Interviewer: What surface does the binder cover?

Designer: A mostly helical, largely nonpolar patch on an arsenite-transporting ATPase from Nocardioidaceae, or possibly one domain of it. Every structure here, and every gain, loss or tie, comes from computation rather than measurement.

Interviewer: The target sequence is: MVSIRVFEPALCCNTGVCGEDVDQALVSFSADLEFLISQGVDISRHNLANDTAAFIQNPVVANFIGAVGSEGLPLVLVDNVAVLTGRYPTREMLVRYAGLASAGAKTLPLATVPSQGCCGGPSSSCC

The starting binder, a nanobody numbered sequentially along its chain, is: QVQLVESGGGLVQAGGSLRLSCAASGITSSIAAAGWYRQAPGKERELVAGIFVNIGLPYYADSVKGRFTISRDNAKNTVYLQMNSLKPEDTAVYYCAAVFENLPPQPYWGQGTQVTVSS

Modelled complex:
Amino acid sequence: MVSIRVFEPALCCNTGVCGEDVDQALVSFSADLEFLISQGVDISRHNLANDTAAFIQNPVVANFIGAVGSEGLPLVLVDNVAVLTGRYPTREMLVRYAGLASAGAKTLPLATVPSQGCCGGPSSSCC
Amino acid sequence: QVQLVESGGGLVQAGGSLRLSCAASGITSSIAAAGWYRQAPGKERELVAGIFVNIGLPYYADSVKGRFTISRDNAKNTVYLQMNSLKPEDTAVYYCAAVFENLPPQPYWGQGTQVTVSS
């Protein structure tokens, strides 16, 4: 069972950039985190502002912050090994880190690209 | 060989102050992050204060906020813990731990220094 730890910066409204793009990434990450927890994945998030002890007590994290500073966050560790820095992981990344990439393919048909703008109709002139 | 040398422990009455020092020697690399831990008899070692040296960001456990202050002197590769308004429950062995730039991310520990606060 792998462990996933996401160390995130101390930010004002979610990520320290109260703009649309950053808010969307944080919203997506928060939802993805909840999903993975519901699947039994050992994943947690740690914010520098309110969980600073977790940063200091992890030598990998402490060394990273000491060398790069808080600008290098978010930092994602899988089994205590850094795998992503500087951005939040996508759901696809988290699923891959957790080893869930497989079988439970109860993917809804809506997961296929509904924007078949090329349509299935005009014989072969699809994208 | 990297060594952390702690000093400043001792016996003090409640309400008093002590200043602990943790000096890194035997190395040219700078401290990247450091922490002061304490362990009372029969208890687990706990982090009481820490600092990220590069950004100067301190951390304090709730039990010591407002009473302890961590600081650094980069020229001396030294970290300090100023302990004010000491209480008997602060009695413990205090350990300094640090990670260093350009070394594998593992903690180096000092030998510990006894702090005893009498009432």

How do they meet?

Designer: The target's helical residues from Thr52 to Gly66 face the binder's three CDR loops and framework Leu47, with the target's Leu48 on a loop alongside. This starting design is our first template, the best so far, on which the next changes are made.

Interviewer: The first candidate changes alanine 32 to glycine, asparagine 54 to arginine and proline 107 to tyrosine. What happens?

Designer: Together they are predicted to improve binding, and this becomes the template. In CDR2, Arg54 keeps asparagine's hydrogen bond to the backbone of the target's Gly66 and adds one to that of Ala67. In CDR3, Pro107 meets only the target's Pro59, whereas Tyr107 also reaches Ile56 and Ala62 and hydrogen-bonds to the Ile56 backbone. Gly32, in CDR1, largely gives up alanine's contact with Gly66. Longer reach may help, but no single change can take the credit.

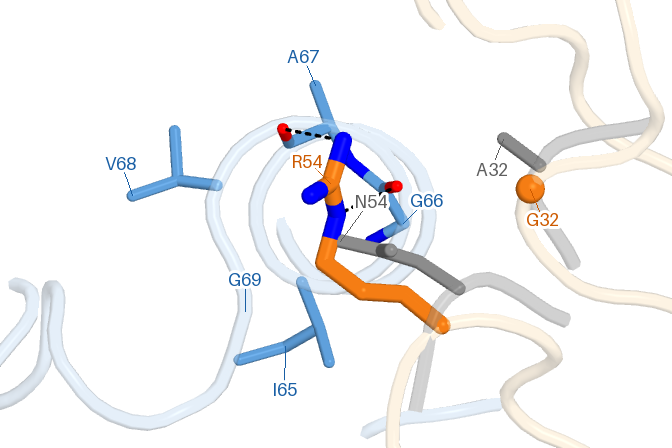
Asparagine 54 to arginine and alanine 32 to glycine beside target residues Ile65 to Gly69, with old side chains gray, new ones orange and the target blue. The close-ups each come from a single predicted structure, whose polar contacts are dashed; a bond that most other predictions lack is treated as absent in the text.

Interviewer: What about tyrosine 107 to valine?

Designer: That is predicted to impair binding. Valine retains only the contact with the target's Pro59, losing Ile56, Ala62 and the hydrogen bond, though the binder's Leu103 gains a backbone hydrogen bond to Asn63. A short, branched side chain may fit poorly here. Tyrosine stays.

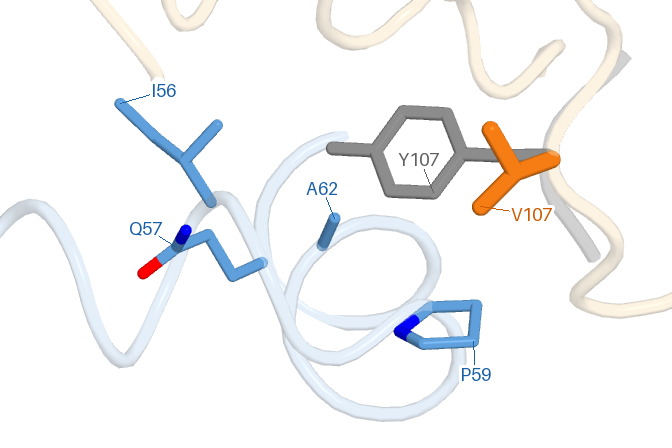
Tyrosine 107 to valine, with the target's Ile56, Gln57, Pro59 and Ala62.

Interviewer: And phenylalanine 52 to leucine, in CDR2?

Designer: Binding is predicted to improve, so Leu52 joins the template. It loses the ring's contact with the target's Phe55 but keeps Ile56, Ala62 and Ile65. Nearby, the binder's Arg54, Ile55 and Leu57 pick up Gly66, Ile65 and Thr52, respectively. Perhaps a smaller hydrophobic side chain lets the whole loop settle closer.

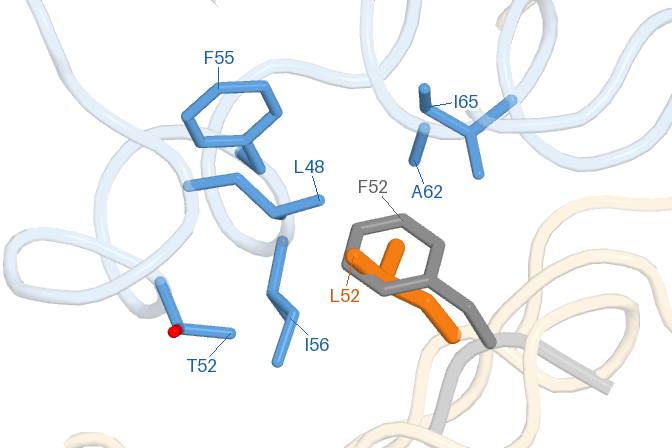
Phenylalanine 52 to leucine, among the target's Phe55, Ile56, Ala62 and Ile65.

Interviewer: How does tyrosine 59 to asparagine fare?

Designer: Predicted binding is about the same, and the template stands. This CDR2 position still touches the target's Thr52 and Ala53 but no longer Ile56, suggesting that the ring's extra reach contributes little.

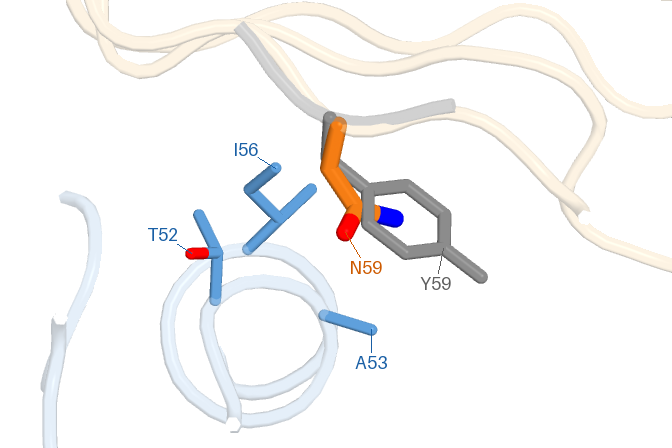
Tyrosine 59 to asparagine, facing the target's Thr52, Ala53 and Ile56.

Interviewer: Suppose we combine alanine 33 to phenylalanine, proline 58 to glutamine and tyrosine 107 to methionine?

Designer: The combination is predicted to impair binding and is dropped. Phe33 reaches the target's Ile56, where alanine only grazes Ala62. Gln58 loses proline's faint touch on Thr52, and Met107 keeps Pro59 but loses both packing and hydrogen bonding with Ile56. The binder's Glu101 gains contacts with Asn63 and Gly66, so new contacts alone don't ensure progress. Which change does the harm is unresolved.

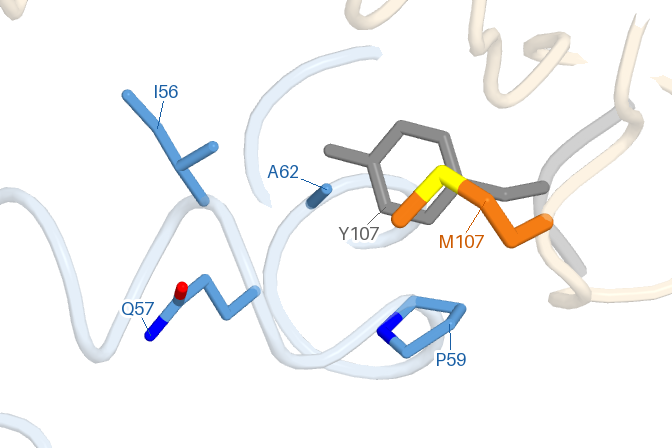
Tyrosine 107 to methionine, near the target's Ile56, Gln57, Pro59 and Ala62.

Interviewer: What of leucine 52 to phenylalanine, leucine 57 to serine and glutamate 101 to isoleucine?

Designer: These too are predicted to impair binding, so none is kept. Phe52 regains the target's Phe55, and Ile101 packs against Ala67, where glutamate only brushes Gly66. But small, polar Ser57 loses leucine's hold on Leu48 and Thr52. Phenylalanine has already compared unfavorably at 52, so serine need not be the cause.

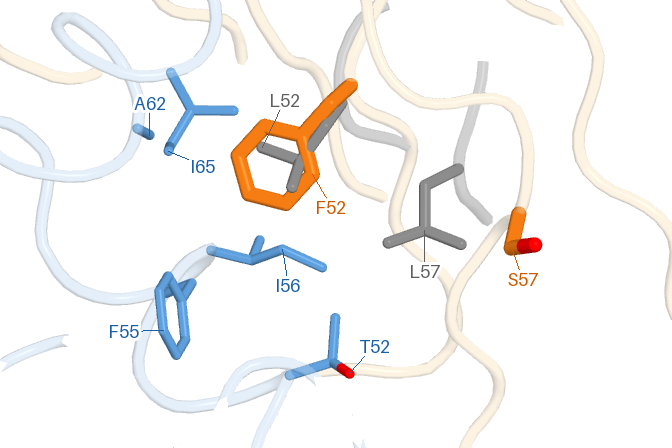
Leucine 52 to phenylalanine and leucine 57 to serine near the target's Thr52, Phe55, Ile56 and Ile65, with the old binder laid onto the new pose.

Interviewer: What does isoleucine 55 to asparagine do?

Designer: It is predicted to impair binding severely. The binder's Ile55, in CDR2, nestles against the target's Leu48, Ile65, Gly69 and Ser70. Asparagine trades all that for a hydrogen bond to Ser70. The sizes are similar, so the likely problem is a polar amide where hydrocarbon is needed. Isoleucine remains.

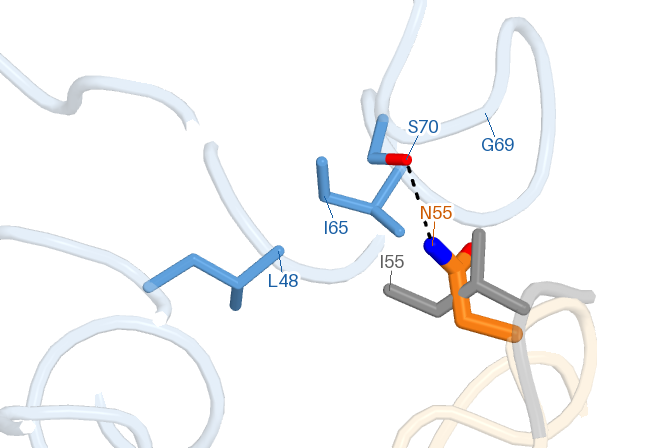
Isoleucine 55 to asparagine, with the target's Leu48, Ile65, Gly69 and Ser70.

Interviewer: And tyrosine 107 to glycine?

Designer: The prediction hardly moves, and the template keeps tyrosine. Glycine loses the target's Ile56, hydrogen bond included, and scarcely meets Pro59. Elsewhere, the binder's Tyr37 gains Gln57, Val99 gains Ala62, and Arg54 hydrogen-bonds to the Gly66 backbone, which may compensate. So tyrosine's contacts appear dispensable, and their loss alone cannot explain the valine result.

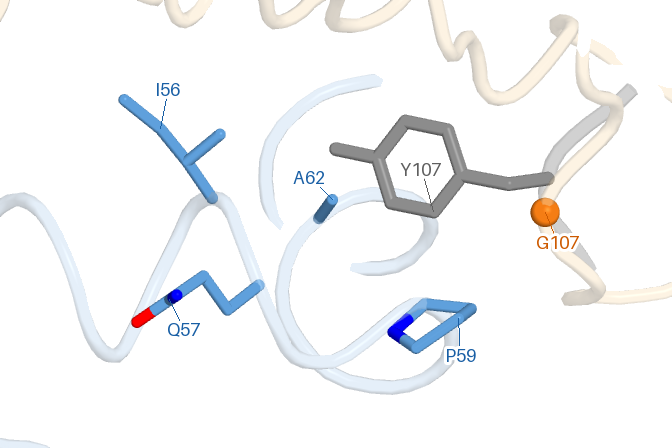
Tyrosine 107 to glycine, beside the target's Ile56, Gln57, Pro59 and Ala62.

Interviewer: How about tyrosine 59 to alanine?

Designer: It leaves predicted binding essentially unchanged and isn't adopted. Like asparagine, alanine keeps the target's Thr52 and Ala53 while losing Ile56. Even a methyl group seems sufficient here.

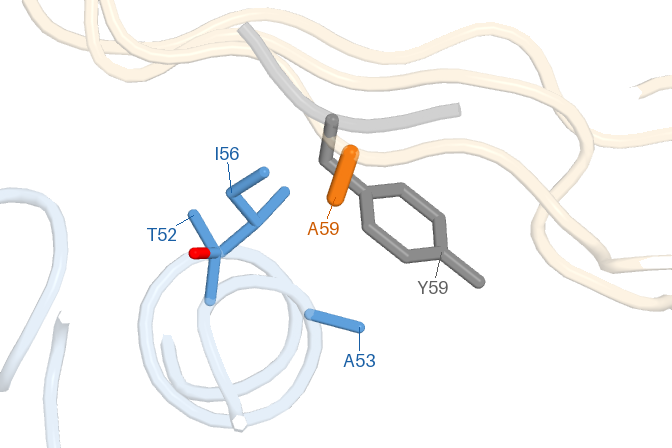
Tyrosine 59 to alanine, opposite the target's Thr52, Ala53 and Ile56.

Interviewer: What happens with glycine 32 to serine, leucine 52 to valine and arginine 54 to valine?

Designer: This candidate is predicted to impair binding sharply and is set aside. Ser32, like glycine, only skims the target. Val52 keeps Ile65 but loses Ile56 and Ala62. Val54 touches just Gly66, whereas arginine lies along Gly66 to Gly69 and hydrogen-bonds to the Ala67 backbone. The binder's Leu57 also loses its partners. Shortening both side chains plausibly loosens CDR2, though the effects can't be separated.

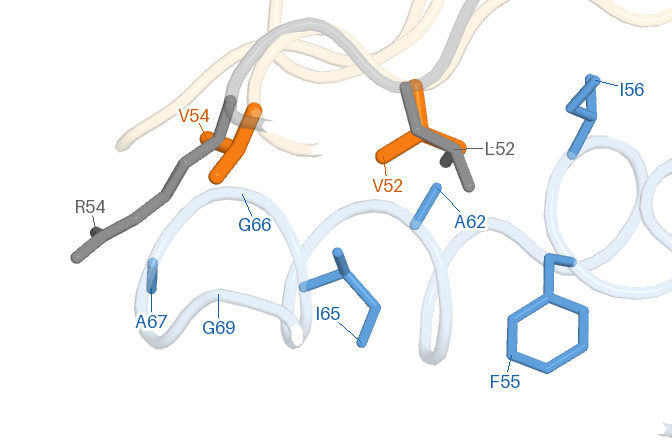
Arginine 54 to valine and leucine 52 to valine, with target residues including Ile56, Ala62, Ile65, Gly66 and Ala67.

Interviewer: And glycine 50 to tyrosine, valine 99 to leucine and proline 105 to tryptophan?

Designer: They are predicted to impair binding greatly, so the template holds. In the template, Gly50 lies just at the edge of the target's Ile56, Val99 meets Pro59 and Asn63, and Pro105 meets Val60 and Asn63. The candidate can't be placed reliably on the target, so its contacts are unknown. Every replacement is larger, making crowding a reasonable guess.

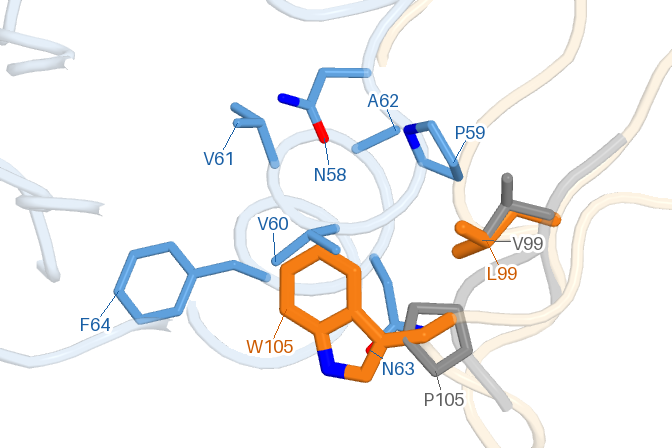
Proline 105 to tryptophan and valine 99 to leucine near target residues Asn58 to Phe64, with the variant laid onto the earlier design's pose.

Interviewer: What about glycine 32 to tyrosine?

Designer: This change is predicted to improve binding and enters the template. Glycine hardly reaches the target's Gly66, while tyrosine packs against Asn63, Gly66 and Ala67. Small glycine and alanine residues leave a helix face open, which probably suits a flat ring. The gain comes despite the binder's Arg54 losing its packing against Ala67 and Pro105 losing Val60.

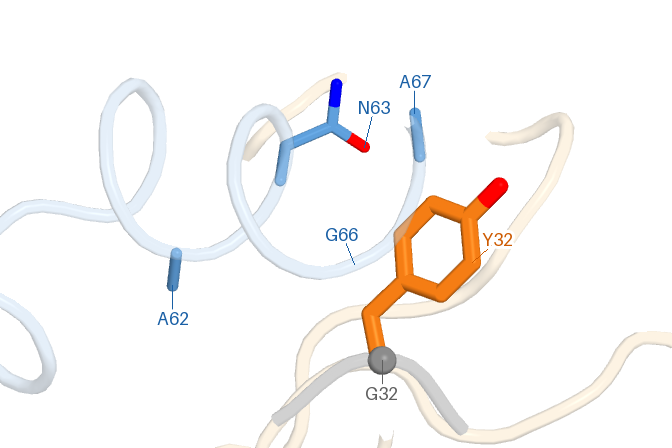
Glycine 32 to tyrosine, with the target's Ala62, Asn63, Gly66 and Ala67.

Interviewer: Does glutamine 106 to methionine matter?

Designer: No real difference in binding is predicted, so glutamine stays. Both side chains at this CDR3 position only graze the target's Pro59, leaving little for added hydrophobicity to act on.

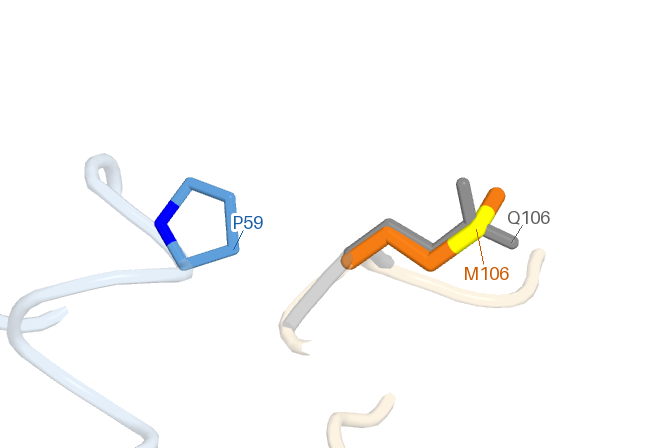
Glutamine 106 to methionine, near the target's Pro59.

Interviewer: And tyrosine 59 to proline?

Designer: Proline is predicted to impair binding and isn't retained. It keeps the target's Thr52 and Ile56 but loses Ala53, while the binder's Arg54, Ile55 and Leu57 lose Val68, Gly69 and Leu48, respectively. Since alanine and asparagine are tolerated, proline's constrained backbone and missing amide hydrogen may be distorting CDR2.

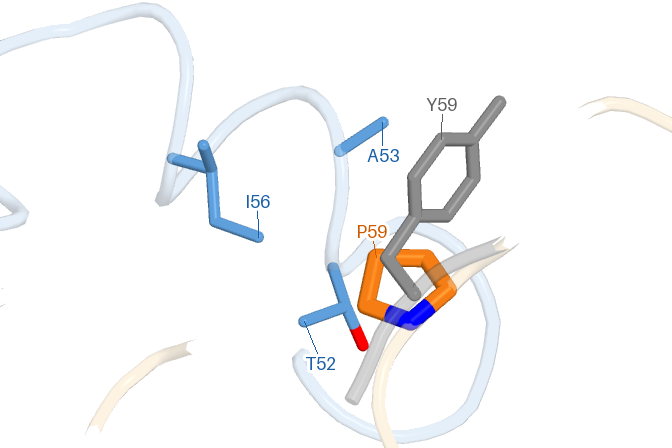
Tyrosine 59 to proline, facing the target's Thr52, Ala53 and Ile56.

Interviewer: What does alanine 34 to threonine give?

Designer: About the same predicted binding, so the template is unchanged. Alanine, in CDR1, makes only glancing contact with the target's Ile56, and threonine makes no consistent contact, so little seems at stake.

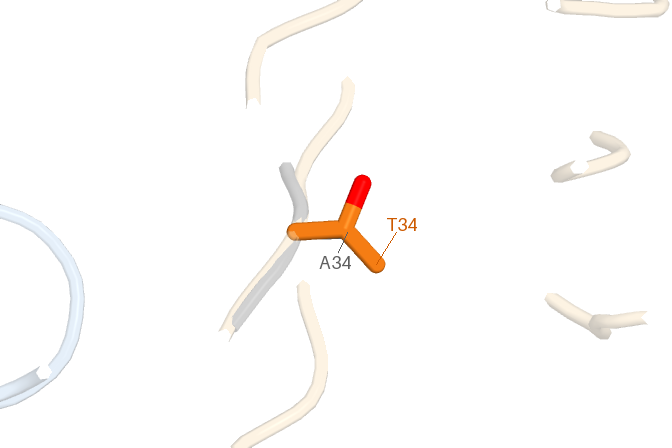
Alanine 34 to threonine, with no target residue close enough to be drawn.

Interviewer: Which design comes out best overall?

Designer: The template carrying Tyr32, Leu52, Arg54 and Tyr107. It is predicted to improve binding greatly over the start, with a confidently modelled interface. Its sequence is: QVQLVESGGGLVQAGGSLRLSCAASGITSSIYAAGWYRQAPGKERELVAGILVRIGLPYYADSVKGRFTISRDNAKNTVYLQMNSLKPEDTAVYYCAAVFENLPPQYYWGQGTQVTVSS

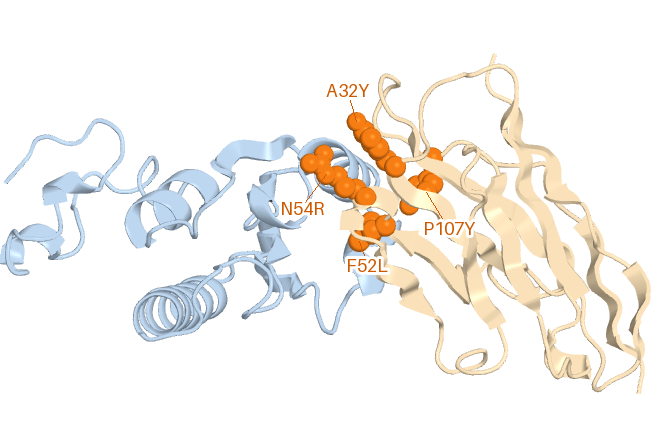
The final complex, with the target pale blue, the binder pale orange and side chains that differ from the start as orange spheres.

Interviewer: So what does this target want from a binder?

Designer: The predictions favor well-fitted nonpolar packing, led by CDR2. That means isoleucine at binder position 55 against the target's Leu48 and Ile65, leucine rather than phenylalanine at 52 against Ile56, Ala62 and Ile65, and tyrosine at 32 over Asn63 to Ala67. Arginine at 54, bonding to the target's backbone, and leucine at 57 belong to the favored design, though neither is tested alone. Framework Leu47 and CDR3's Val99 and Pro105 add further packing. Position 107 accepts tyrosine or glycine, while 34, 59 and 106 show some freedom.

The predictions argue against asparagine at 55, proline at 59 and valine at 107. They also disfavor the combinations that shorten 52 and 54 or enlarge 50, 99 and 105.